# An antibody and the loops of a cupredoxin domain

The starting design is an antibody Fv resting against the loops of a cupredoxin domain-containing protein from Hoeflea. All structures and outcomes here come from computer prediction, and real binding may differ.

Target: MSSITRRQFGGVLAAGCAGLLLGAREGRAATTHQIEIKSFHFKPERLVIKAGDTVEWVNHDIAPHTATADDKSWDTKTLRKNKSGSITFADAGTQTYYCKFHRKMVGEIIIE

Starting design: VH: QVQLVESGGGVVQPGRSLRLSCAASGFTFSDYSMHWVRQAPGKGLEWVAIIRSDDGKKYYADSVKGRFTISRDNSKNTLHLQMNSLRAEDTAIYYCARDAIYSGRGYSTGIMDVWGQGTTVTVSS VL: QSVLTQPPSVSEAPRQRVTISCSGSSSDMDDLVINWYQQFPGKAPKLLIYYDTVRASGVSDRFSGSKSGTSASLAISGLQSEDEAYYYCAAWDHDIDAMVFGGGTKLTVL

Predicted structure:
């Protein structure tokens, strides 16, 4: 699995007249996305994000829930009513997950 | 009013069979997973079996696998437990219990929110 | 397979607080959702607490549930003689597809 590294270009040179000193690389600001857990569903069930972004699950149900990776590589742990948990996804790929208390409760994060 | 009423208990000899029934009323029976739970004299609660409402899958405690069969007839709002090859250790009060639901999709929650009064099975020589 | 262990008995004076523990056999207590049942002699069990901490409808706020680490607890405050009963913790174990009950705890109000 390969990571895509943001390209950097430092301009430089001695000069910056615009072309000489400043080669700035623009980094994309990381975004936090929210998934609501409501009525035994992850909303949205499928979410597309960019590598480096964070996903926050917020539980609105009285029932406790988790978001647990199918391969167990990550887990929000137990989220009780009105609690939240976050996971940051560094690598491109597809992550499928479920609630460990309600195994038919499933979701998908697509990281581009 | 939500109600579960068990019947079919009695005294039987070891090796014999007995069929328990549980009549449900006051709710949409087919929406709910259903359990059997037993309690031997002077002992704690022991889970016996579940039949799921969504897919009809059945799960059993190790102590009864191969001998007991849980079933349901949704047209008659009844739950059944066929108990074959009965042993002295099967002597107990048998309760039927309703598994709670939260989405109407038949999730088994393991939360038994309604219980019957029980029917007594005695396996004795 | 999960085993839920409870003390066989607890006792406390009226108006005091008692706790009843329910311990898992492993660090997998996070993977269980604990429910609590009350049973009076000769009667069917009654649901008290579900989802570790949520009181069932009609249950007094003197009853509370909690879960931390490898243990869950049922607490009863303001003890009354009517609280004398057996108390069972229970959970569905997803690894074996089976319901597990603790052994039960007899509460005596002194």

Numbering is sequential along each chain. Antibody residues are marked heavy or light; the rest belong to the target.

Heavy Tyr102 and Tyr107 lie against target Phe40, while the light chain covers Pro64 and Phe101. Salt bridges join heavy Asp54 to Lys104, light Asp31 to Lys100, and light Asp52 to Arg80. This design is our first lead.

## The light-chain loops and the charged rim

Q: In round 1, what do light Asp30Glu, Tyr51Leu and His94Phe do?

A: Light Asp30 grazes Thr78, Lys100 and Phe101, and light Tyr51 covers Ile62, Ala63 and Pro64. Light His94 rests on Phe101 and hydrogen-bonds to its backbone. The variant ranks worse, with no reliable placement on the target. Phenylalanine cannot make that hydrogen bond, but the cause is unresolved.

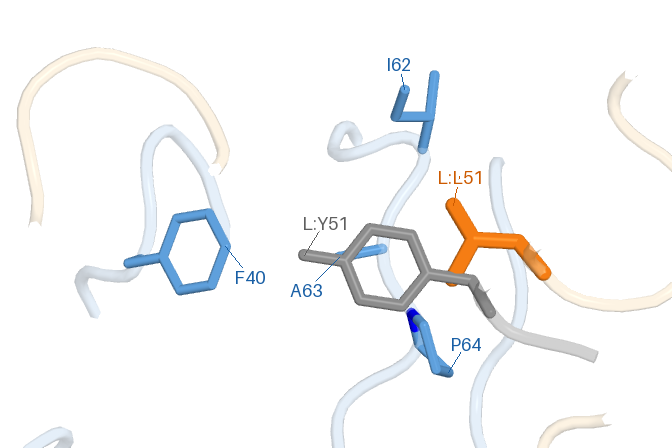
Light Tyr51Leu near Ile62, Ala63 and Pro64, with the old side chain gray, the new one orange and target residues blue. Throughout, dashed lines are the polar contacts of just the one model drawn; some don't hold up in repeat predictions, and the text doesn't count them.

Q: What about heavy Asp54Glu with light Asp31Glu in round 2?

A: These aspartates pair with Lys104 and Lys100, respectively. Predicted binding is essentially unchanged, so the lead stays. Both salt bridges disappear, though light Glu31 still touches Lys100 and light Tyr51 gains a backbone hydrogen bond to Arg80. Keeping a charge evidently need not preserve its pairing.

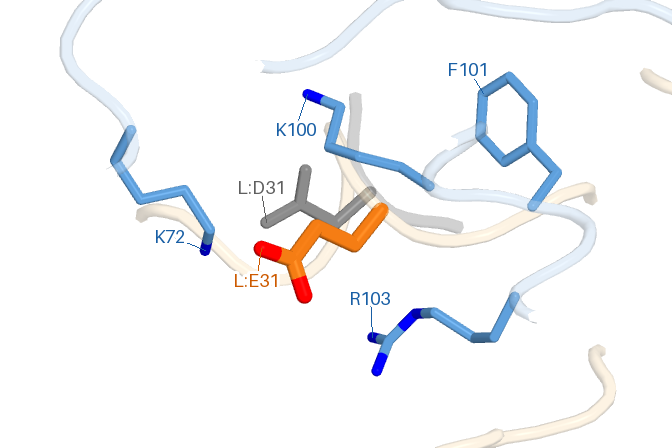
Light Asp31Glu near target Lys100 and Phe101.

## The heavy CDR3 and its light-chain neighbours

Q: How does round 3 fare with heavy Tyr102Arg, heavy Arg105Trp and light Asp52His?

A: Heavy Tyr102 contacts Phe40, heavy Arg105 brushes His41, and light Asp52 pairs with Arg80. The combination is predicted to be harmful, and its position is uncertain. Removing an aromatic contact or an acidic partner could each contribute.

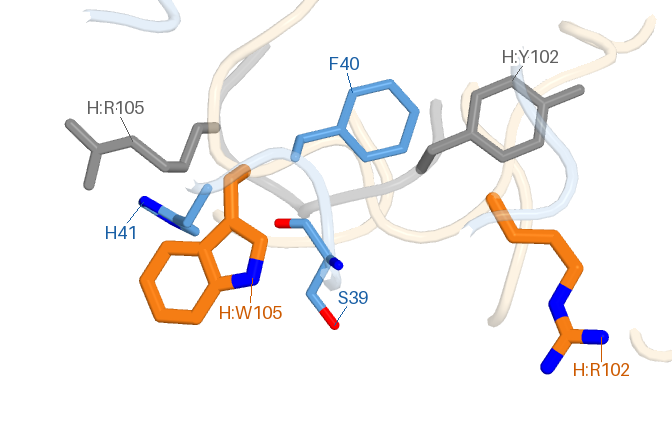
Heavy Arg105Trp and Tyr102Arg near target Phe40 and His41.

Q: And heavy Tyr107Trp, light Asp52Ser and light His94Thr in round 4?

A: Heavy Tyr107 touches Phe40, His102 and Lys104, while light Asp52 and His94 hold Arg80 and Phe101. This ranks far worse and finds no dependable pose. The small replacements may give up too much contact, or tryptophan may crowd the site.

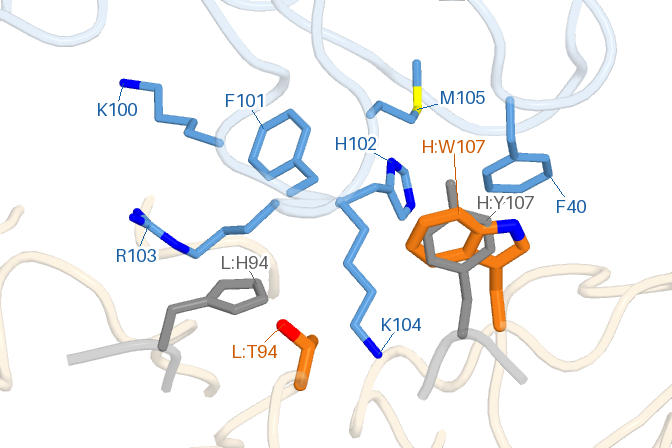
Heavy Tyr107Trp and light His94Thr near target Phe40, Phe101 and His102.

Q: Round 5 combines heavy Gly110Asp with light Asp30Glu and Tyr51Leu. What happens?

A: Heavy Gly110 has no stable target contact, light Asp30 is peripheral, and light Tyr51 spans Ile62 to Pro64. Predicted binding is greatly improved, making this the current lead.

The antibody shifts. Light Leu51 sits on Pro64, light Glu30 makes a backbone hydrogen bond to Arg80, and heavy Asp110 stays off the target. Heavy Tyr102 reaches Ala63 and heavy Arg105 reaches Phe40, while light Asp31 approaches the like-charged Asp75. Lys104 loses its contacts with heavy Asp54 and Tyr107, along with the potentially repulsive heavy Arg52.

The new seating probably explains the gain. Both light mutations also appeared in round 1, so their effect seems to depend on what accompanies them.

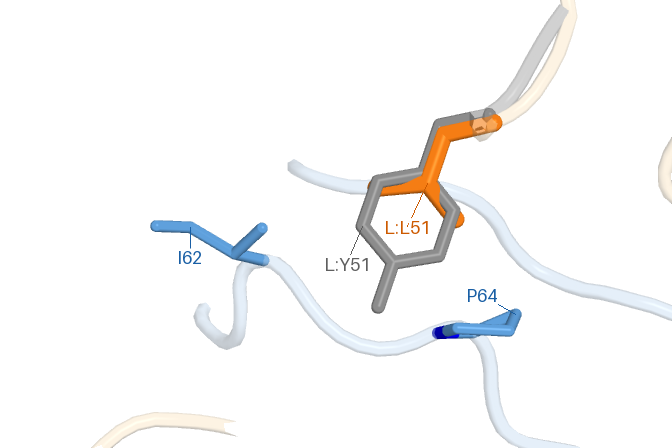
Light Tyr51Leu near target Ile62 and Pro64, with the old binder laid onto the new pose.

## Around Thr78, Phe101 and Phe40

Q: What follows from heavy Tyr107Met, light Asp31Ser and light Leu32Phe in round 6?

A: Heavy Tyr107 touches Phe40 and His102, and light Leu32 has a backbone hydrogen bond to Arg80. Light Asp31, near Asp75, now touches Lys77, hydrogen-bonds to Thr78 and pairs with Lys100.

The variant ranks far worse. Heavy Met107 and light Phe32 preserve their predecessors' contacts, but light Ser31 keeps only a backbone hydrogen bond to Thr78. Heavy Arg105 also leaves Phe40, and light Glu30 loses its bond to Arg80. The missing carboxylate, well suited to nearby lysines and a threonine, is the likeliest cause.

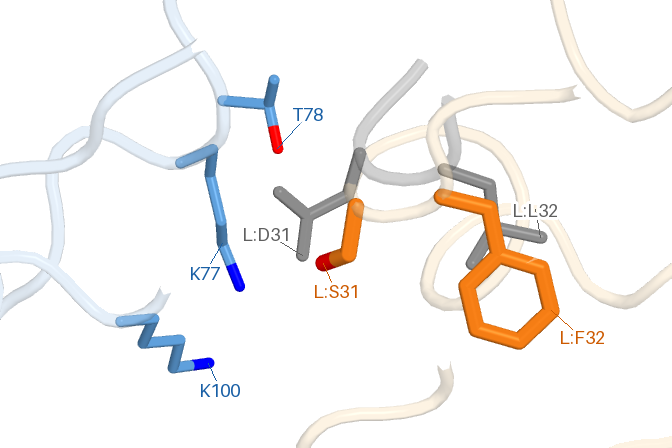
Light Asp31Ser and Leu32Phe near target Lys77, Thr78 and Lys100.

Q: How do heavy Ser108Asn and light His94Phe perform in round 7?

A: Heavy Ser108 skims His102. Light His94 lies against Lys100 and Phe101, hydrogen-bonding to the Lys100 backbone. The pair ranks better and is carried forward. Light Phe94 keeps both neighbours without the hydrogen bond, heavy Asn108 makes no lasting contact, and light Asp52 nestles against Arg80. A nonpolar ring may suit Phe101 and the lysine's hydrocarbon stem in this pose, although neither mutation is tested alone.

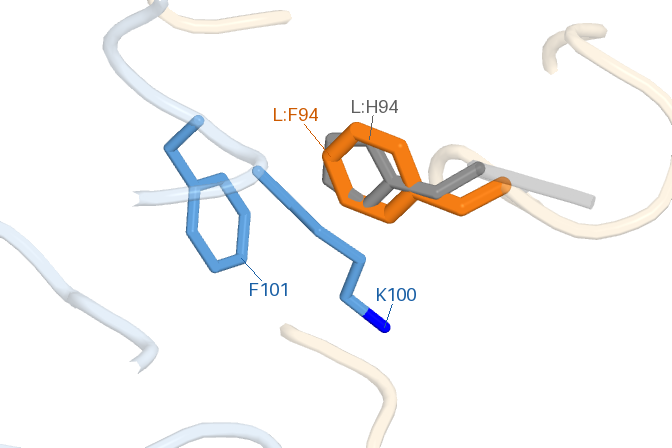
Light His94Phe beside target Lys100 and Phe101.

Q: What do heavy Ile101Lys and Arg105Tyr bring to round 8?

A: Heavy Ile101 has no regular target contact, and heavy Arg105 leans on Phe40. The pair is predicted to be helpful and joins the current lead. Heavy Tyr105 keeps the Phe40 contact, heavy Lys101 remains uninvolved, and light Asp52 loses its close packing with Arg80. Ring-to-ring contact is a plausible benefit, though the lysine could act indirectly.

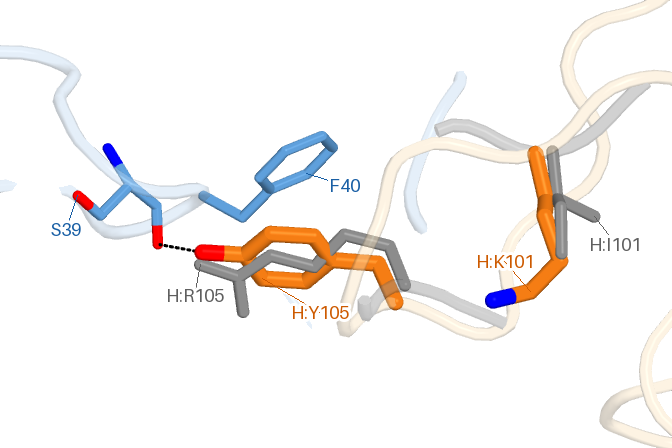
Heavy Arg105Tyr and Ile101Lys near target Ser39 and Phe40.

Q: Where do heavy Asp54Asn, heavy Tyr105Asp and light Val33Gly take round 9?

A: Heavy Asp54 no longer engages the target, heavy Tyr105 meets Phe40, and light Val33 sits among Pro64, Arg80 and Phe101. Predicted binding is sharply reduced, with no trustworthy pose. Glycine probably leaves a gap, and aspartate offers Phe40 little nonpolar surface.

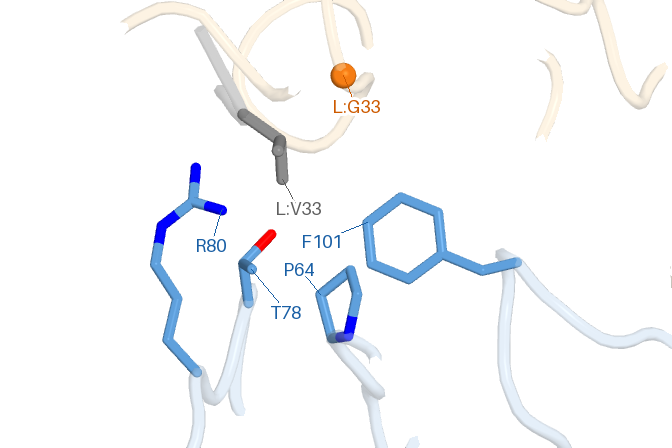
Light Val33Gly among target Pro64, Arg80 and Phe101.

## Ala63, Phe40 and the light CDR1

Q: Round 10 introduces heavy Tyr102Glu, light Leu32Met and light Phe94Arg. What is the result?

A: Heavy Tyr102 spans Phe40 and Ala63, light Leu32 makes its backbone bond to Arg80, and light Phe94 covers Lys100 and Phe101. The design ranks far worse and cannot be placed reliably. Charges replacing rings may suit these patches poorly, especially arginine beside Lys100.

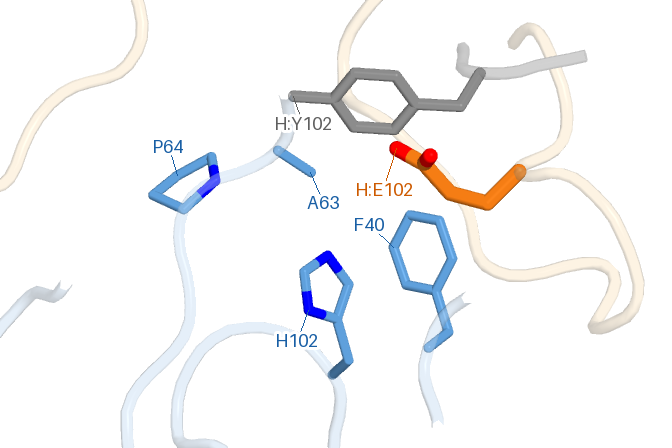
Heavy Tyr102Glu near target Phe40, Ala63 and Pro64.

Q: What comes of heavy Tyr102Phe and Tyr105Trp in round 11?

A: Both tyrosines touch Phe40, and heavy Tyr102 also touches Ala63. The pair is predicted to be very harmful. Heavy Phe102 loses steady contact, heavy Trp105 covers Phe40 and Ala63, and light Asp31 sits near Asp75 again. The larger ring may displace its neighbour, or the missing hydroxyl may matter.

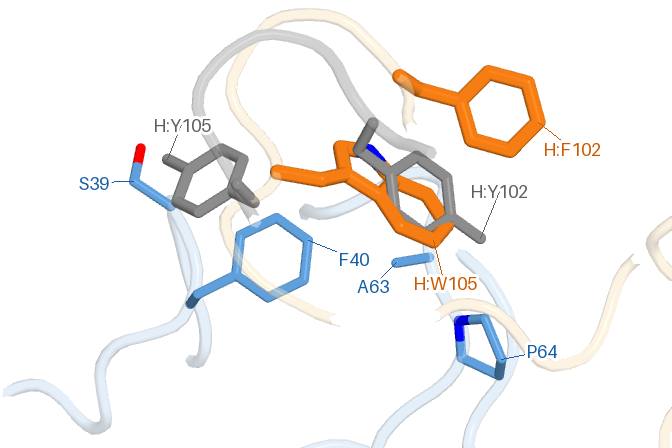
Heavy Tyr105Trp and Tyr102Phe near target Phe40 and Ala63.

Q: And heavy Tyr102Pro with Tyr105Glu in round 12?

A: These replace the same tyrosines against Phe40. The variant ranks far worse, and its pose is unresolved. Both rings are gone, and proline may also distort the loop.

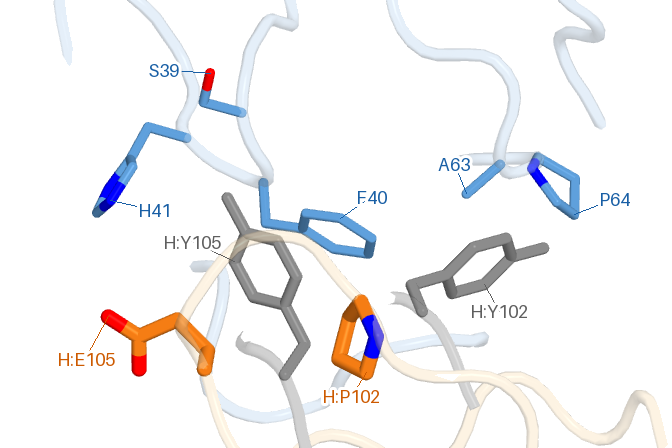
Heavy Tyr102Pro and Tyr105Glu near target Phe40 and Ala63.

Q: How does round 13 go with heavy Tyr102Phe, light Glu30Leu and light Val33Ile?

A: Heavy Tyr102 contacts Phe40 and Ala63, light Glu30 only brushes Thr78 and Arg80, and light Val33 meets Pro64, Arg80 and Phe101. Predicted binding is greatly reduced. Light Ile33 keeps those contacts and light Leu30 makes a backbone hydrogen bond to Arg80, but heavy Phe102 again disengages. That repeat points toward tyrosine's hydroxyl, though no modelled hydrogen bond explains its role.

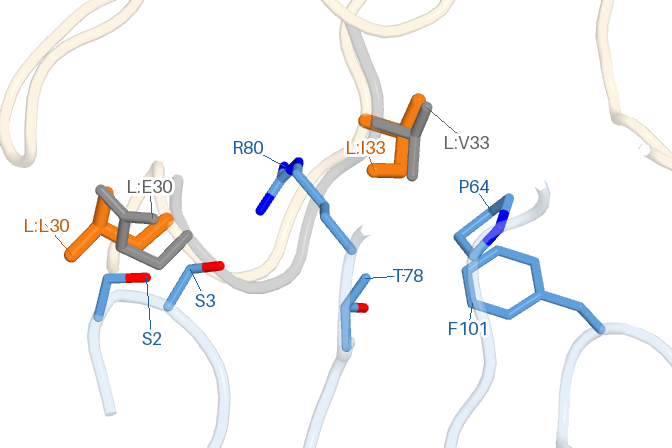
Light Val33Ile and Glu30Leu near target Pro64, Thr78, Arg80 and Phe101.

Q: What about heavy Tyr102Phe with light Asp31His in round 14?

A: Heavy Tyr102 lies on Phe40 and Ala63, and light Asp31 engages Lys77, Thr78 and Lys100. This ranks far worse, without a convincing pose. Histidine cannot replace the salt bridge, which may compound the loss of tyrosine.

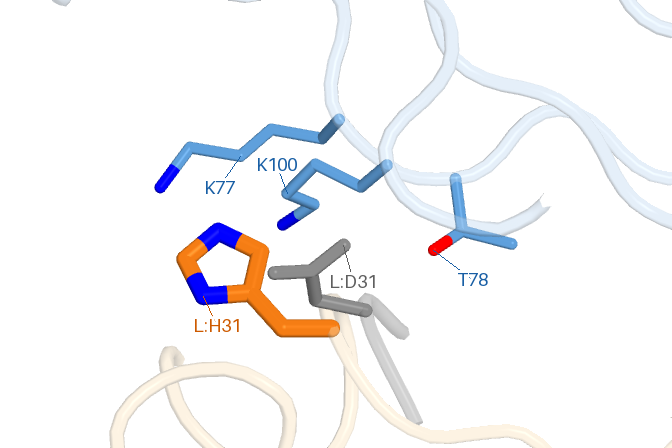
Light Asp31His near target Lys77, Thr78 and Lys100, with the variant laid onto the earlier design's pose.

## What this target wants

The round 8 design is the overall best, ranking far better than the start with a confidently predicted interface. It carries heavy Ile101Lys, Arg105Tyr, Ser108Asn and Gly110Asp, plus light Asp30Glu, Tyr51Leu and His94Phe.

Final design: VH: QVQLVESGGGVVQPGRSLRLSCAASGFTFSDYSMHWVRQAPGKGLEWVAIIRSDDGKKYYADSVKGRFTISRDNSKNTLHLQMNSLRAEDTAIYYCARDAKYSGYGYNTDIMDVWGQGTTVTVSS VL: QSVLTQPPSVSEAPRQRVTISCSGSSSDMEDLVINWYQQFPGKAPKLLIYLDTVRASGVSDRFSGSKSGTSASLAISGLQSEDEAYYYCAAWDFDIDAMVFGGGTKLTVL

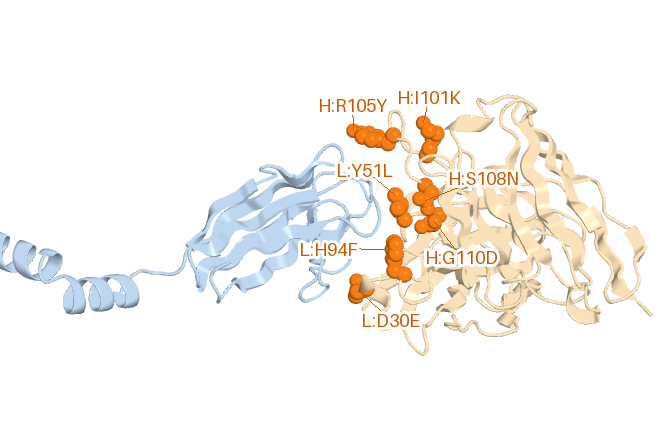
The whole final complex, with the target pale blue, the binder pale orange and side chains that differ from the start as orange spheres.

The predictions favor tyrosines at heavy 102, 105 and 107 around target Phe40. On the light chain, they favor nonpolar Val33 and Leu51 against Pro64, and Phe94 against Lys100 and Phe101. Acidic residues suit the basic rim: light Asp31 for Thr78 and Lys100, and light Asp52 for Arg80.

Because mutations came in groups, individual preferences remain inferences. The predictions argue against replacing heavy Tyr102, even with phenylalanine, removing the charge at light 31 or 52, shrinking light Val33 to glycine, or putting acids against Phe40.